Researcher: Which surface does this minibinder cover on its target, the bacterial phage-derived protein Gp49-like?

Modeller: A mostly helical face, where hydrophobic side chains lie among lysines and acidic residues. Every structure and binding outcome here comes from computation, not measurement.

Researcher: The target sequence is: MGFIRYFPDDNSSSSNRLKKLIEEEFKNKNKKLFKRLEVELAKMDLIGADYIFSVLEEERGFNNKKKKIVVLESNFYELRVPKQSKEGVFRVYFTIFPDNKKIMILDAEYKTEKEPKRLEPARNKLKRLKKEAGWNE

The starting binder is: EEEEEEDEEEFEEIRALLRAIIALLARTGNREAYAEFLRALINMDDEAELMRELRRLLRFFRRNGEEEEEEEEQ

Predicted complex (target, then binder):
Amino acid sequence: MGFIRYFPDDNSSSSNRLKKLIEEEFKNKNKKLFKRLEVELAKMDLIGADYIFSVLEEERGFNNKKKKIVVLESNFYELRVPKQSKEGVFRVYFTIFPDNKKIMILDAEYKTEKEPKRLEPARNKLKRLKKEAGWNE
Amino acid sequence: EEEEEEDEEEFEEIRALLRAIIALLARTGNREAYAEFLRALINMDDEAELMRELRRLLRFFRRNGEEEEEEEEQ
């Protein structure tokens, strides 16, 4: 069992819409970049939050264009695949469970335009986790 | 179609290699090696490069673990 969970975590992996989006639809957006995304997700799934903390420490002081993981707010992160590209970019929005091990993926997108479309939905999901859904899941 | 099957096999091997190295480092208790491994992973984002490097690192950590055990027994 890996460390990644997908919002909403209702214990039905086959019906999770976000997991299906990432695993089944993103490959059709950009197969080469999707392979790189799978690699990053595997690192997160098998290592958990320790991998995130290692990246954050290594990238301290970097320009955001060079960061693989950007801190958006307290305990709200954005994974970028790739970290430096003028073409489309996968962005995965996530938070770390209170146990400092598990990772909740909140939303994701393949971004080809300047403005992100899934950032604000991801932020709202985090607010719901903290406020109403008993974040301690 | 055959390319998709090779991609899936390659990805599963990468996961297996990651699991093996993580388990080895946990067994040895060498936290410095673990931290160095995590730092090395940060820039391994190409599938082929990652597989080559993970195989190299697994051999390296196995060899160093065996050498440490031999020294302790002496």

The first round mutates the binder with Phe11→Leu + Glu47→Pro. Phe11, in helix 1, rests on target Glu38 and Ala42; Glu47, in helix 3, grazes target Lys35 and Val39. Gain or loss?

Modeller: A predicted gain, and this becomes the baseline. Leu11 keeps the Glu38 contact, Pro47 settles against Lys35 and Val39, and binder Arg15 reaches Ala42. A smaller side chain at 11 and a nonpolar ring beside Val39 may both fit better, but their effects can't be separated.

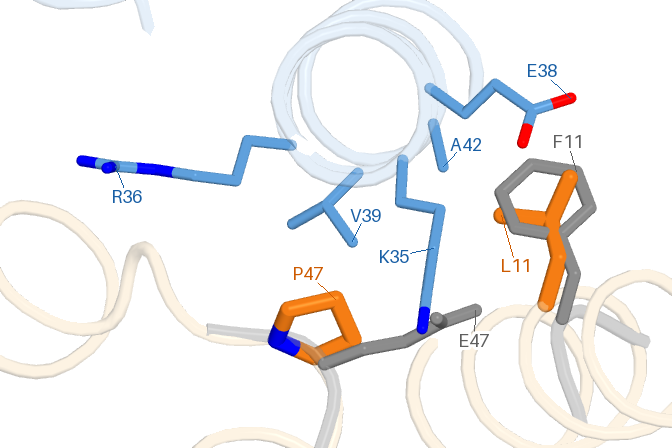
Phe11→Leu + Glu47→Pro near target Lys35, Glu38, Val39 and Ala42, with old side chains gray, new ones orange and target residues blue. Throughout, dashed lines are the polar contacts of just the one model drawn; a bond that most other predictions lack is treated as absent in the text.

Researcher: Next, Arg15→Gly + Leu38→Tyr. Arg15 forms a salt bridge with target Asp45 and touches Ala42 and Leu46. Leu38, in helix 2, meets target Ile47, Asp50 and Ser54. Is this stronger than the baseline?

Modeller: No, far weaker in the prediction. Gly15 loses the bridge and only brushes Leu46, while Tyr38 loses Asp50. Glycine may also loosen the helix.

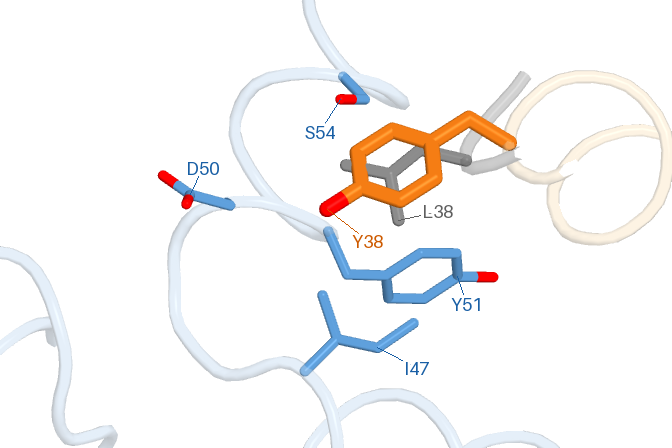
Leu38→Tyr beside target Ile47, Asp50, Tyr51 and Ser54.

Researcher: Identify the impact of Leu11→Tyr + Leu18→Tyr + Ile22→Met. Along helix 1, Leu11 touches target Glu38, Leu18 touches Ala42 and Leu46, and Ile22 touches Leu46.

Modeller: Predicted binding strength drops sharply. Tyr11 adds Ala42, Tyr18 trades Ala42 for Ile47, and Met22 has no lasting contact. The rings may be too bulky to let the helix sit properly.

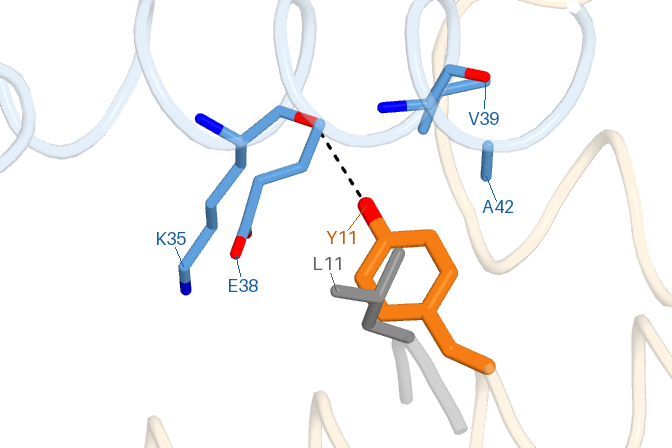
Leu11→Tyr beside target Lys35, Glu38, Val39 and Ala42.

Researcher: Glu4 skims target Lys31, and Leu11 lies on Glu38. My colleague thinks Glu4→Gln + Leu11→Met binds more poorly. Is that true?

Modeller: No, predicted binding is comparable. Gln4 skims target Lys27 instead, and Met11 touches Glu38 and Val39. Flexible methionine seems an adequate substitute for leucine here.

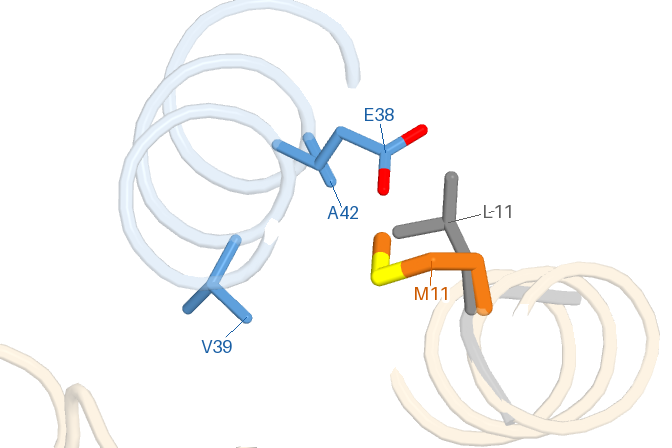
Leu11→Met beside target Glu38, Val39 and Ala42.

Researcher: Ile14 grazes target Val39, and Met44, in the loop after helix 2, makes a backbone hydrogen bond to target Lys43. Is Ile14→Met + Met44→Ala a gain or a loss?

Modeller: A predicted loss. Met14 sits more firmly on Val39 and Ala44 keeps the bond. Binder Phe37 and Leu41 gain target Ile47, while binder Leu38 loses Asp50. These contacts don't readily explain the decline.

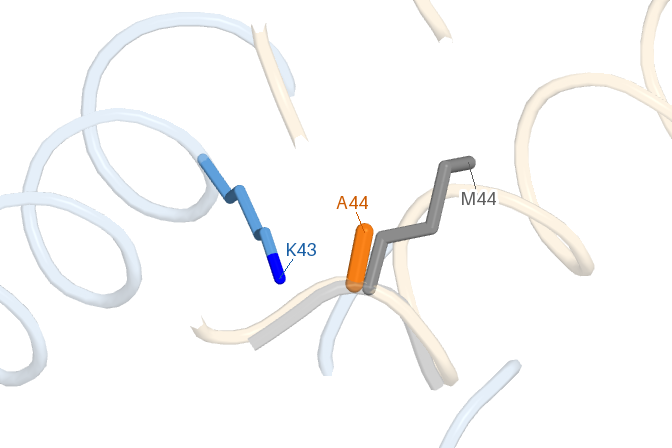
Met44→Ala beside target Lys43.

Researcher: Is Glu4→Asp + Glu8→Arg + Met44→Asn stronger? Glu4 only skims target Lys31, Glu8 has no regular partner, and Met44 has that backbone bond to Lys43.

Modeller: Yes, it is predicted stronger and becomes the baseline. Asp4 forms a salt bridge with Lys31, Arg8 stays unpaired, and Asn44 retains the bond. Binder Phe37 gains target Ile47 and Leu41 gains Ile47 and Tyr51, though binder Leu38 and Leu50 lose Asp50 and Val39 respectively. The new bridge plausibly helps, but no mutation is isolated.

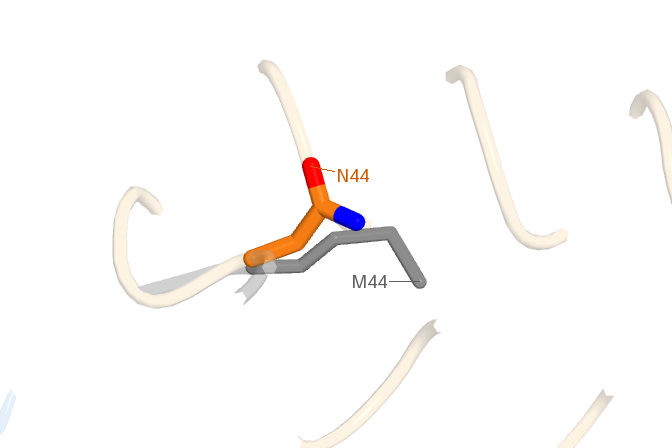
Met44→Asn, with no target residue close enough to draw.

Researcher: What does Arg15→Trp + Phe37→Leu + Ile42→Gln do? Arg15 pairs with target Asp45, and Phe37 leans on target Ile47. Ile42, in helix 2, contacts target Ser54, Val55 and Glu58, with a backbone bond to Lys68.

Modeller: Modelled binding strength falls steeply. Trp15 lies against Ala42 and Leu46 without a salt bridge, and Leu37 scarcely reaches Ile47. Gln42 keeps the old contacts and adds hydrogen bonding to Ser54, so I suspect the lost bridge.

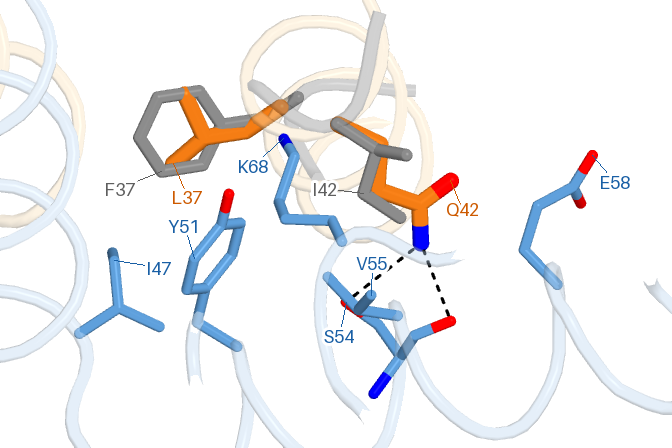
Ile42→Gln + Phe37→Leu near target Ile47, Ser54, Val55, Glu58 and Lys68.

Researcher: Phe37→Leu + Ile42→Arg alters those same contacts with target Ile47 and the Ser54 patch. My colleague expects poorer binding. Do you?

Modeller: No, it is predicted to be comparable. Leu37 again scarcely reaches Ile47. Arg42 preserves the old contacts, hydrogen-bonds to Ser54 and forms a salt bridge with Glu58. Leu37 thus looks tolerable, pointing to Trp15 or Gln42 in the previous round.

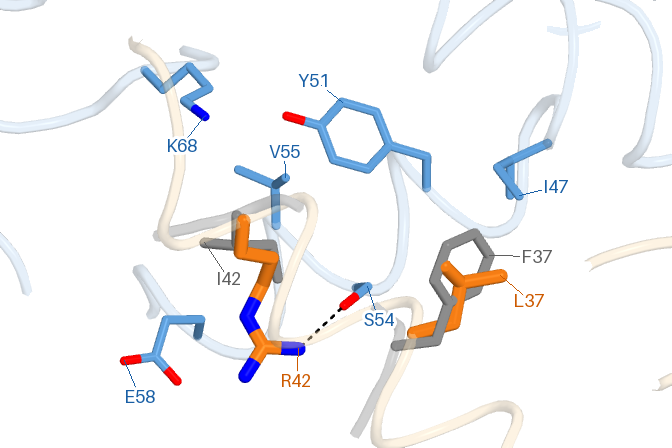
Ile42→Arg + Phe37→Leu near target Ile47, Ser54, Val55, Glu58 and Lys68.

Researcher: Gain or loss for Asp7→Asn + Leu18→Met + Leu38→Asn? Asp7 pairs with target Lys35, Leu18 covers Ala42 and Leu46, and Leu38 touches Ser54.

Modeller: A large predicted loss, with no reliable placement of the binder and so no contacts to read. Removing a charge pair while altering both leucines may be too much together.

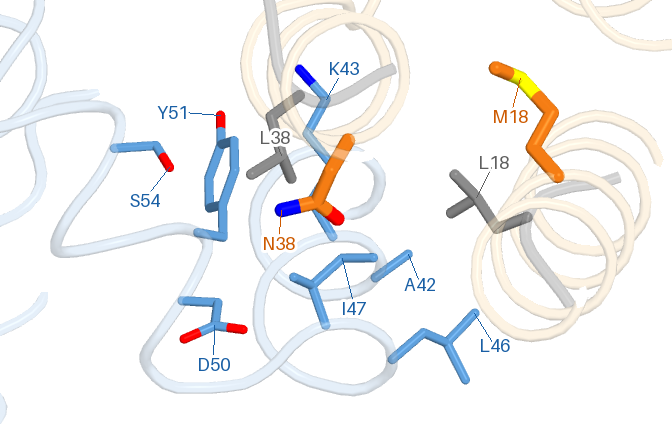
Leu18→Met + Leu38→Asn laid onto the earlier design's pose, near target Ala42, Leu46, Ile47 and Ser54.

Researcher: Is Arg15→Leu + Phe37→Asn stronger? Arg15 engages target Asp45 and Leu46, and Phe37 engages Ile47.

Modeller: No, the prediction is much weaker, and the binder shifts. Leu15 moves to target Glu38 and Val39, Asn37 has no steady partner, and binder Glu3 and Asp4 lose their bridges to Lys31. Arg15 may help hold helix 1 in register, though Asn37 could share the blame.

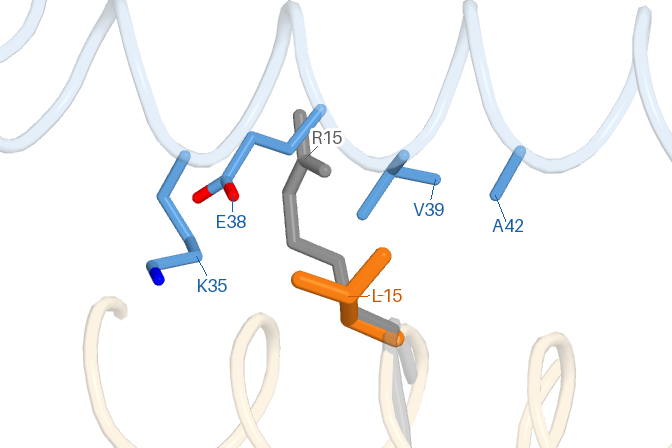
Arg15→Leu near target Lys35, Glu38, Val39 and Ala42, with the old binder laid onto the new pose.

Researcher: Identify the impact of Ile42→Arg + Asp45→Thr + Asn64→Arg. Ile42 lies on the target's Ser54 patch. The binder's own Asp45, in the loop, bridges target Lys43 and Lys68 but sits near Glu40. Asn64, in helix 3, has no partner.

Modeller: Predicted strength is essentially unaffected. Arg42 again pairs with Glu58, Thr45 hydrogen-bonds to target Arg36, and Arg64 stays unpaired. New bonds and relief from Glu40's repulsion may offset the lost lysine bridges.

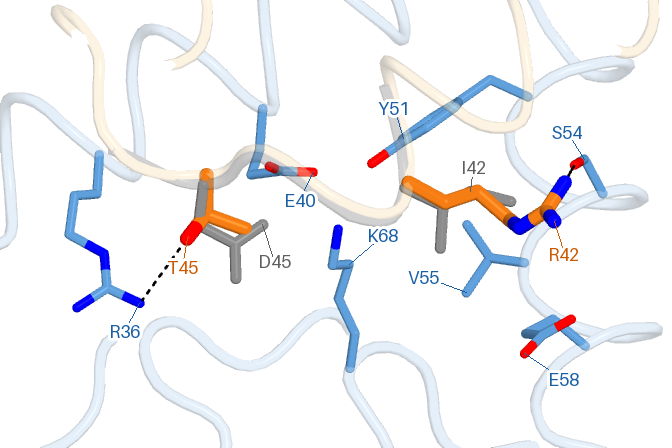
Ile42→Arg + Asp45→Thr near target Arg36, Glu40, Ser54, Glu58 and Lys68.

Researcher: Glu9 has no steady contact, and Tyr34, in helix 2, hydrogen-bonds to target Asp50. Does Glu9→Arg + Tyr34→Lys bind more poorly, as my colleague believes?

Modeller: No, the two are modelled as comparable. Arg9 finds no partner, and Lys34 makes a salt bridge with Asp50. That carboxylate apparently accepts either a hydroxyl or a positive charge.

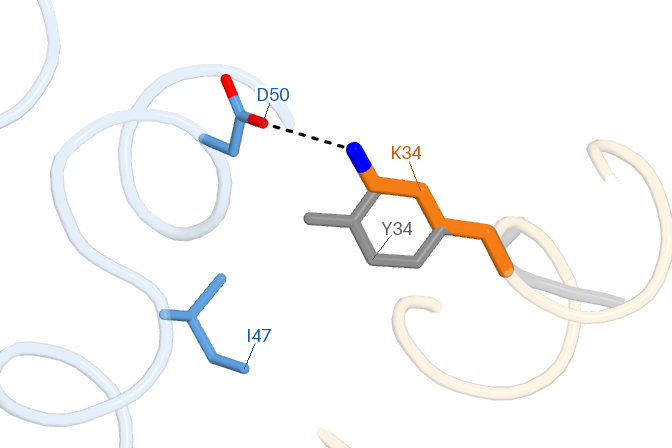
Tyr34→Lys beside target Ile47 and Asp50.

Researcher: Gain or loss for Glu10→His + Leu11→Phe + Leu41→Phe? Glu10 pairs with target Lys35 and Leu11 touches Glu38. Leu41 nestles against target Lys43, Ile47 and Tyr51, with a backbone bond to Lys43.

Modeller: A heavy predicted loss. His10 loses the bridge, Phe11 adds Ala42, and Phe41 keeps only Lys43. Binder Asp45 also trades both lysines for target Arg36. The ring at 41 may not fit leucine's niche, although the other mutations could contribute.

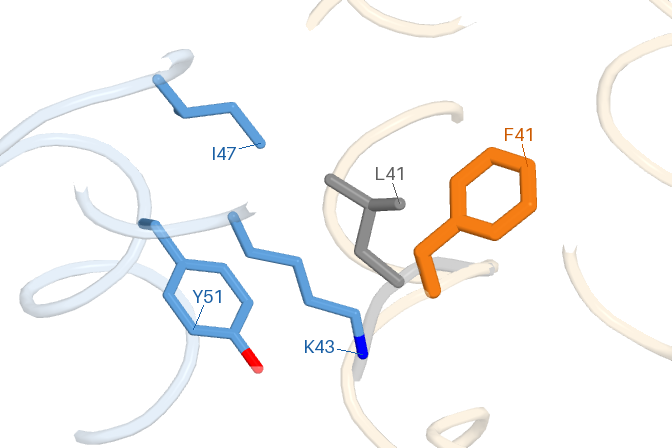
Leu41→Phe beside target Lys43, Ile47 and Tyr51.

Researcher: Is Leu11→Ile + Leu18→Trp + Ile42→Glu stronger? Leu11 meets target Glu38, Leu18 meets Ala42 and Leu46, and Ile42 meets Ser54, Val55 and Glu58.

Modeller: No, it is predicted far weaker, and no convincing bound arrangement emerges. Tryptophan might crowd the Leu46 surface and glutamate might repel Glu58, but neither is tested alone.

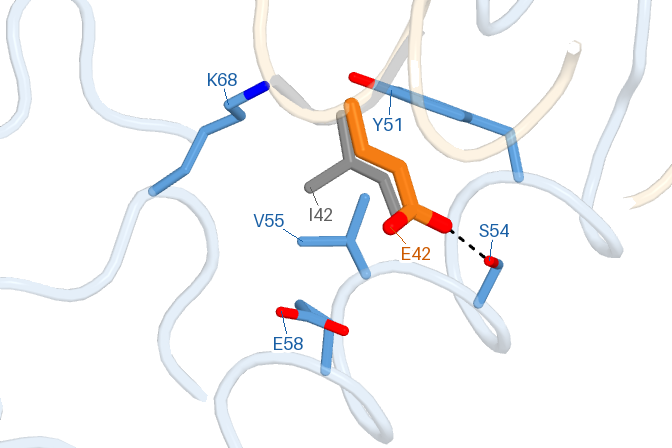
Ile42→Glu beside target Tyr51, Ser54, Val55, Glu58 and Lys68.

Researcher: What is the effect of Leu11→Met + Ile42→Arg + Glu53→Ala? Leu11 and Ile42 have the contacts just described, and Glu53, in helix 3, has none that persist.

Modeller: Expected binding strength hardly changes. Met11 adds target Val39, Arg42 bonds to Ser54 and Glu58, and Ala53 has no partner. Arginine's extra bonds may merely repay the cost of pinning down a flexible, well-hydrated side chain.

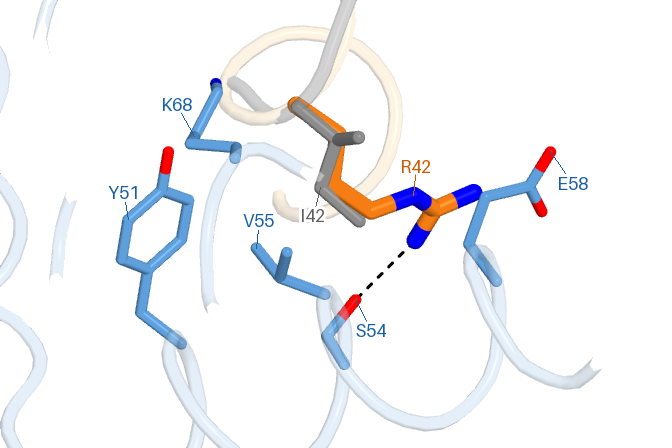
Ile42→Arg beside target Tyr51, Ser54, Val55, Glu58 and Lys68.

Researcher: Glu10 bridges target Lys35, and Ile22 rests on Leu46 and Ile47. My colleague says Glu10→Arg + Ile22→Ala is the poorer binder. Is it?

Modeller: No, predicted binding is similar, although Arg10 puts a like charge near Lys35 and Ala22 only brushes Ile47. Binder Tyr34 moves closer against Asp50, and binder Asp45 gains a bridge to Arg36. Those may compensate, or positions 10 and 22 may contribute little.

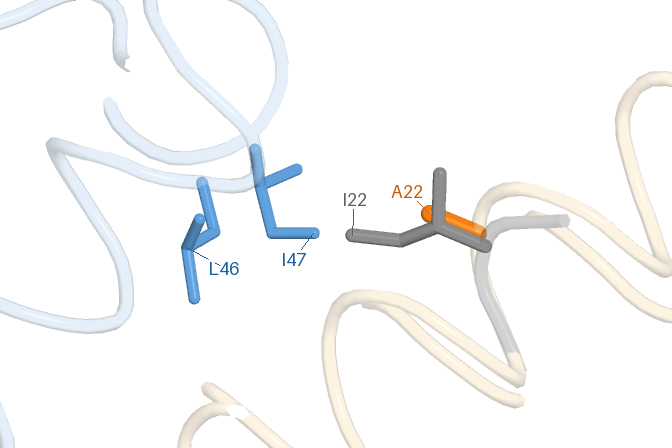
Ile22→Ala beside target Leu46 and Ile47.

Researcher: Gain or loss for Glu10→Gln + Phe37→Thr + Asp45→Met? Glu10 pairs with target Lys35, Phe37 touches Ile47, and binder Asp45 bridges Lys43 and Lys68.

Modeller: A severe predicted loss, leaving the binder's position uncertain. Each site tolerates another substitution in earlier rounds, so the cause may be a small polar residue at 37, a hydrophobic one among the charges at 45, or the combined losses.

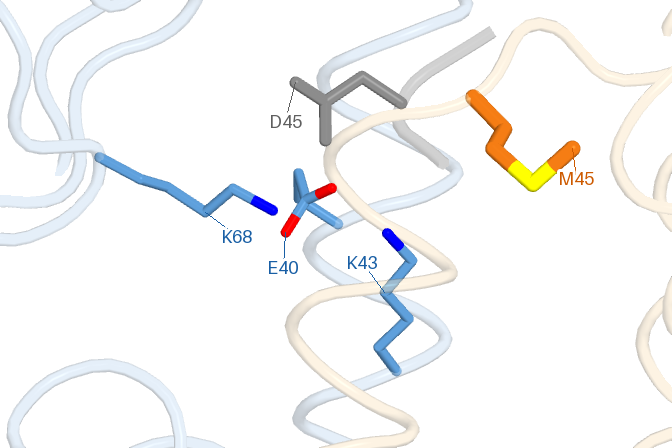
Asp45→Met laid onto the earlier design's pose, near target Glu40, Lys43 and Lys68.

Researcher: Is Glu3→Tyr + Leu50→Met stronger? Glu3 pairs with target Lys31, and Leu50, in helix 3, grazes Val39 and Lys43.

Modeller: No, about equivalent in the prediction. Tyr3 spreads over target Lys27, Phe34, Lys35 and Glu38, hydrogen-bonding to Glu38, and Met50 settles on Val39. However, the bridges to Lys31 disappear and binder Leu41 loses Ile47 and Tyr51, so gains and losses seem to cancel.

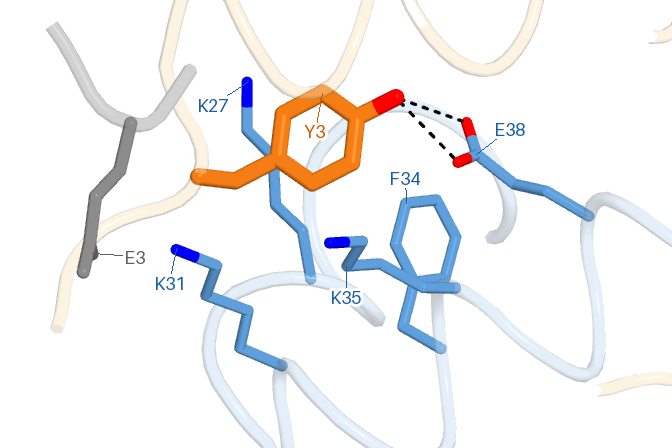
Glu3→Tyr near target Lys27, Lys31, Phe34, Lys35 and Glu38, with the old binder laid onto the new pose.

Researcher: Identify the impact of Arg15→Trp + Leu41→Glu. Arg15 holds target Asp45 and Leu46, while Leu41 sits against Lys43, Ile47 and Tyr51.

Modeller: Computed binding strength decreases greatly. Trp15 touches Ala42, Asp45 and Leu46 but cannot form a salt bridge. Glu41 retains only the backbone bond to Lys43, probably because a carboxylate suits that hydrophobic niche poorly.

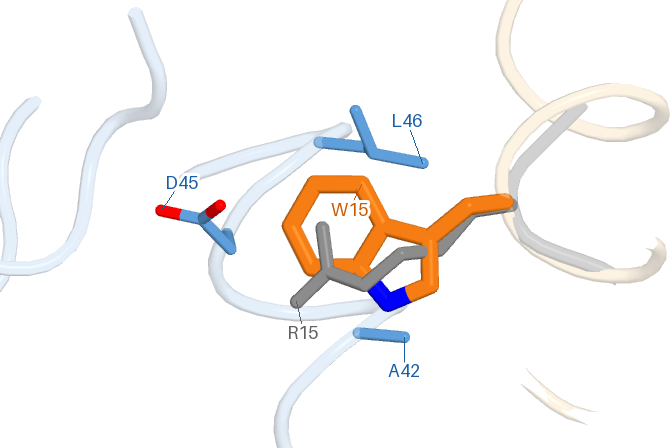
Arg15→Trp beside target Ala42, Asp45 and Leu46.

Researcher: Which design is best overall?

Modeller: The baseline from round six, carrying Glu4→Asp + Glu8→Arg + Phe11→Leu + Met44→Asn + Glu47→Pro. It is predicted to bind far better than the start, with a confidently modelled interface.

Its sequence is: EEEDEEDREELEEIRALLRAIIALLARTGNREAYAEFLRALINNDDPAELMRELRRLLRFFRRNGEEEEEEEEQ

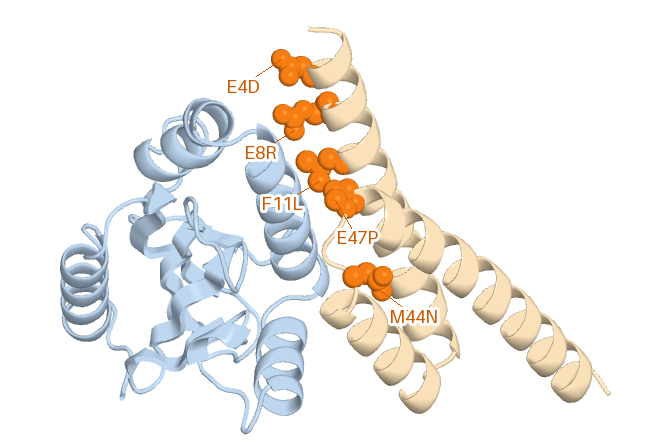
The whole final complex, with the target pale blue, the binder pale orange and side chains that differ from the start as orange spheres.

Researcher: What does this target want from a binder?

Modeller: The predictions favor Arg15 paired with target Asp45, and leucines at binder positions 18, 38 and 41 along the target stretch from Ala42 to Ser54. Every variant replacing one of these fares far worse, though always with other mutations present.

Around that core, they favor acidic residues early in helix 1 facing target Lys31 and Lys35, leucine or methionine at 11, phenylalanine or leucine at 37, and Pro47 against target Val39. Asn44 preserves the loop's backbone bond to target Lys43. Binder position 34 accepts tyrosine or lysine, 42 accepts isoleucine or arginine, and 10 and 22 are forgiving.

The predictions argue against aromatic rings at binder positions 11, 18, 38 and 41, small polar residues at 37, and acids at 41 or 42. Extra contacts alone do not reliably improve predicted binding.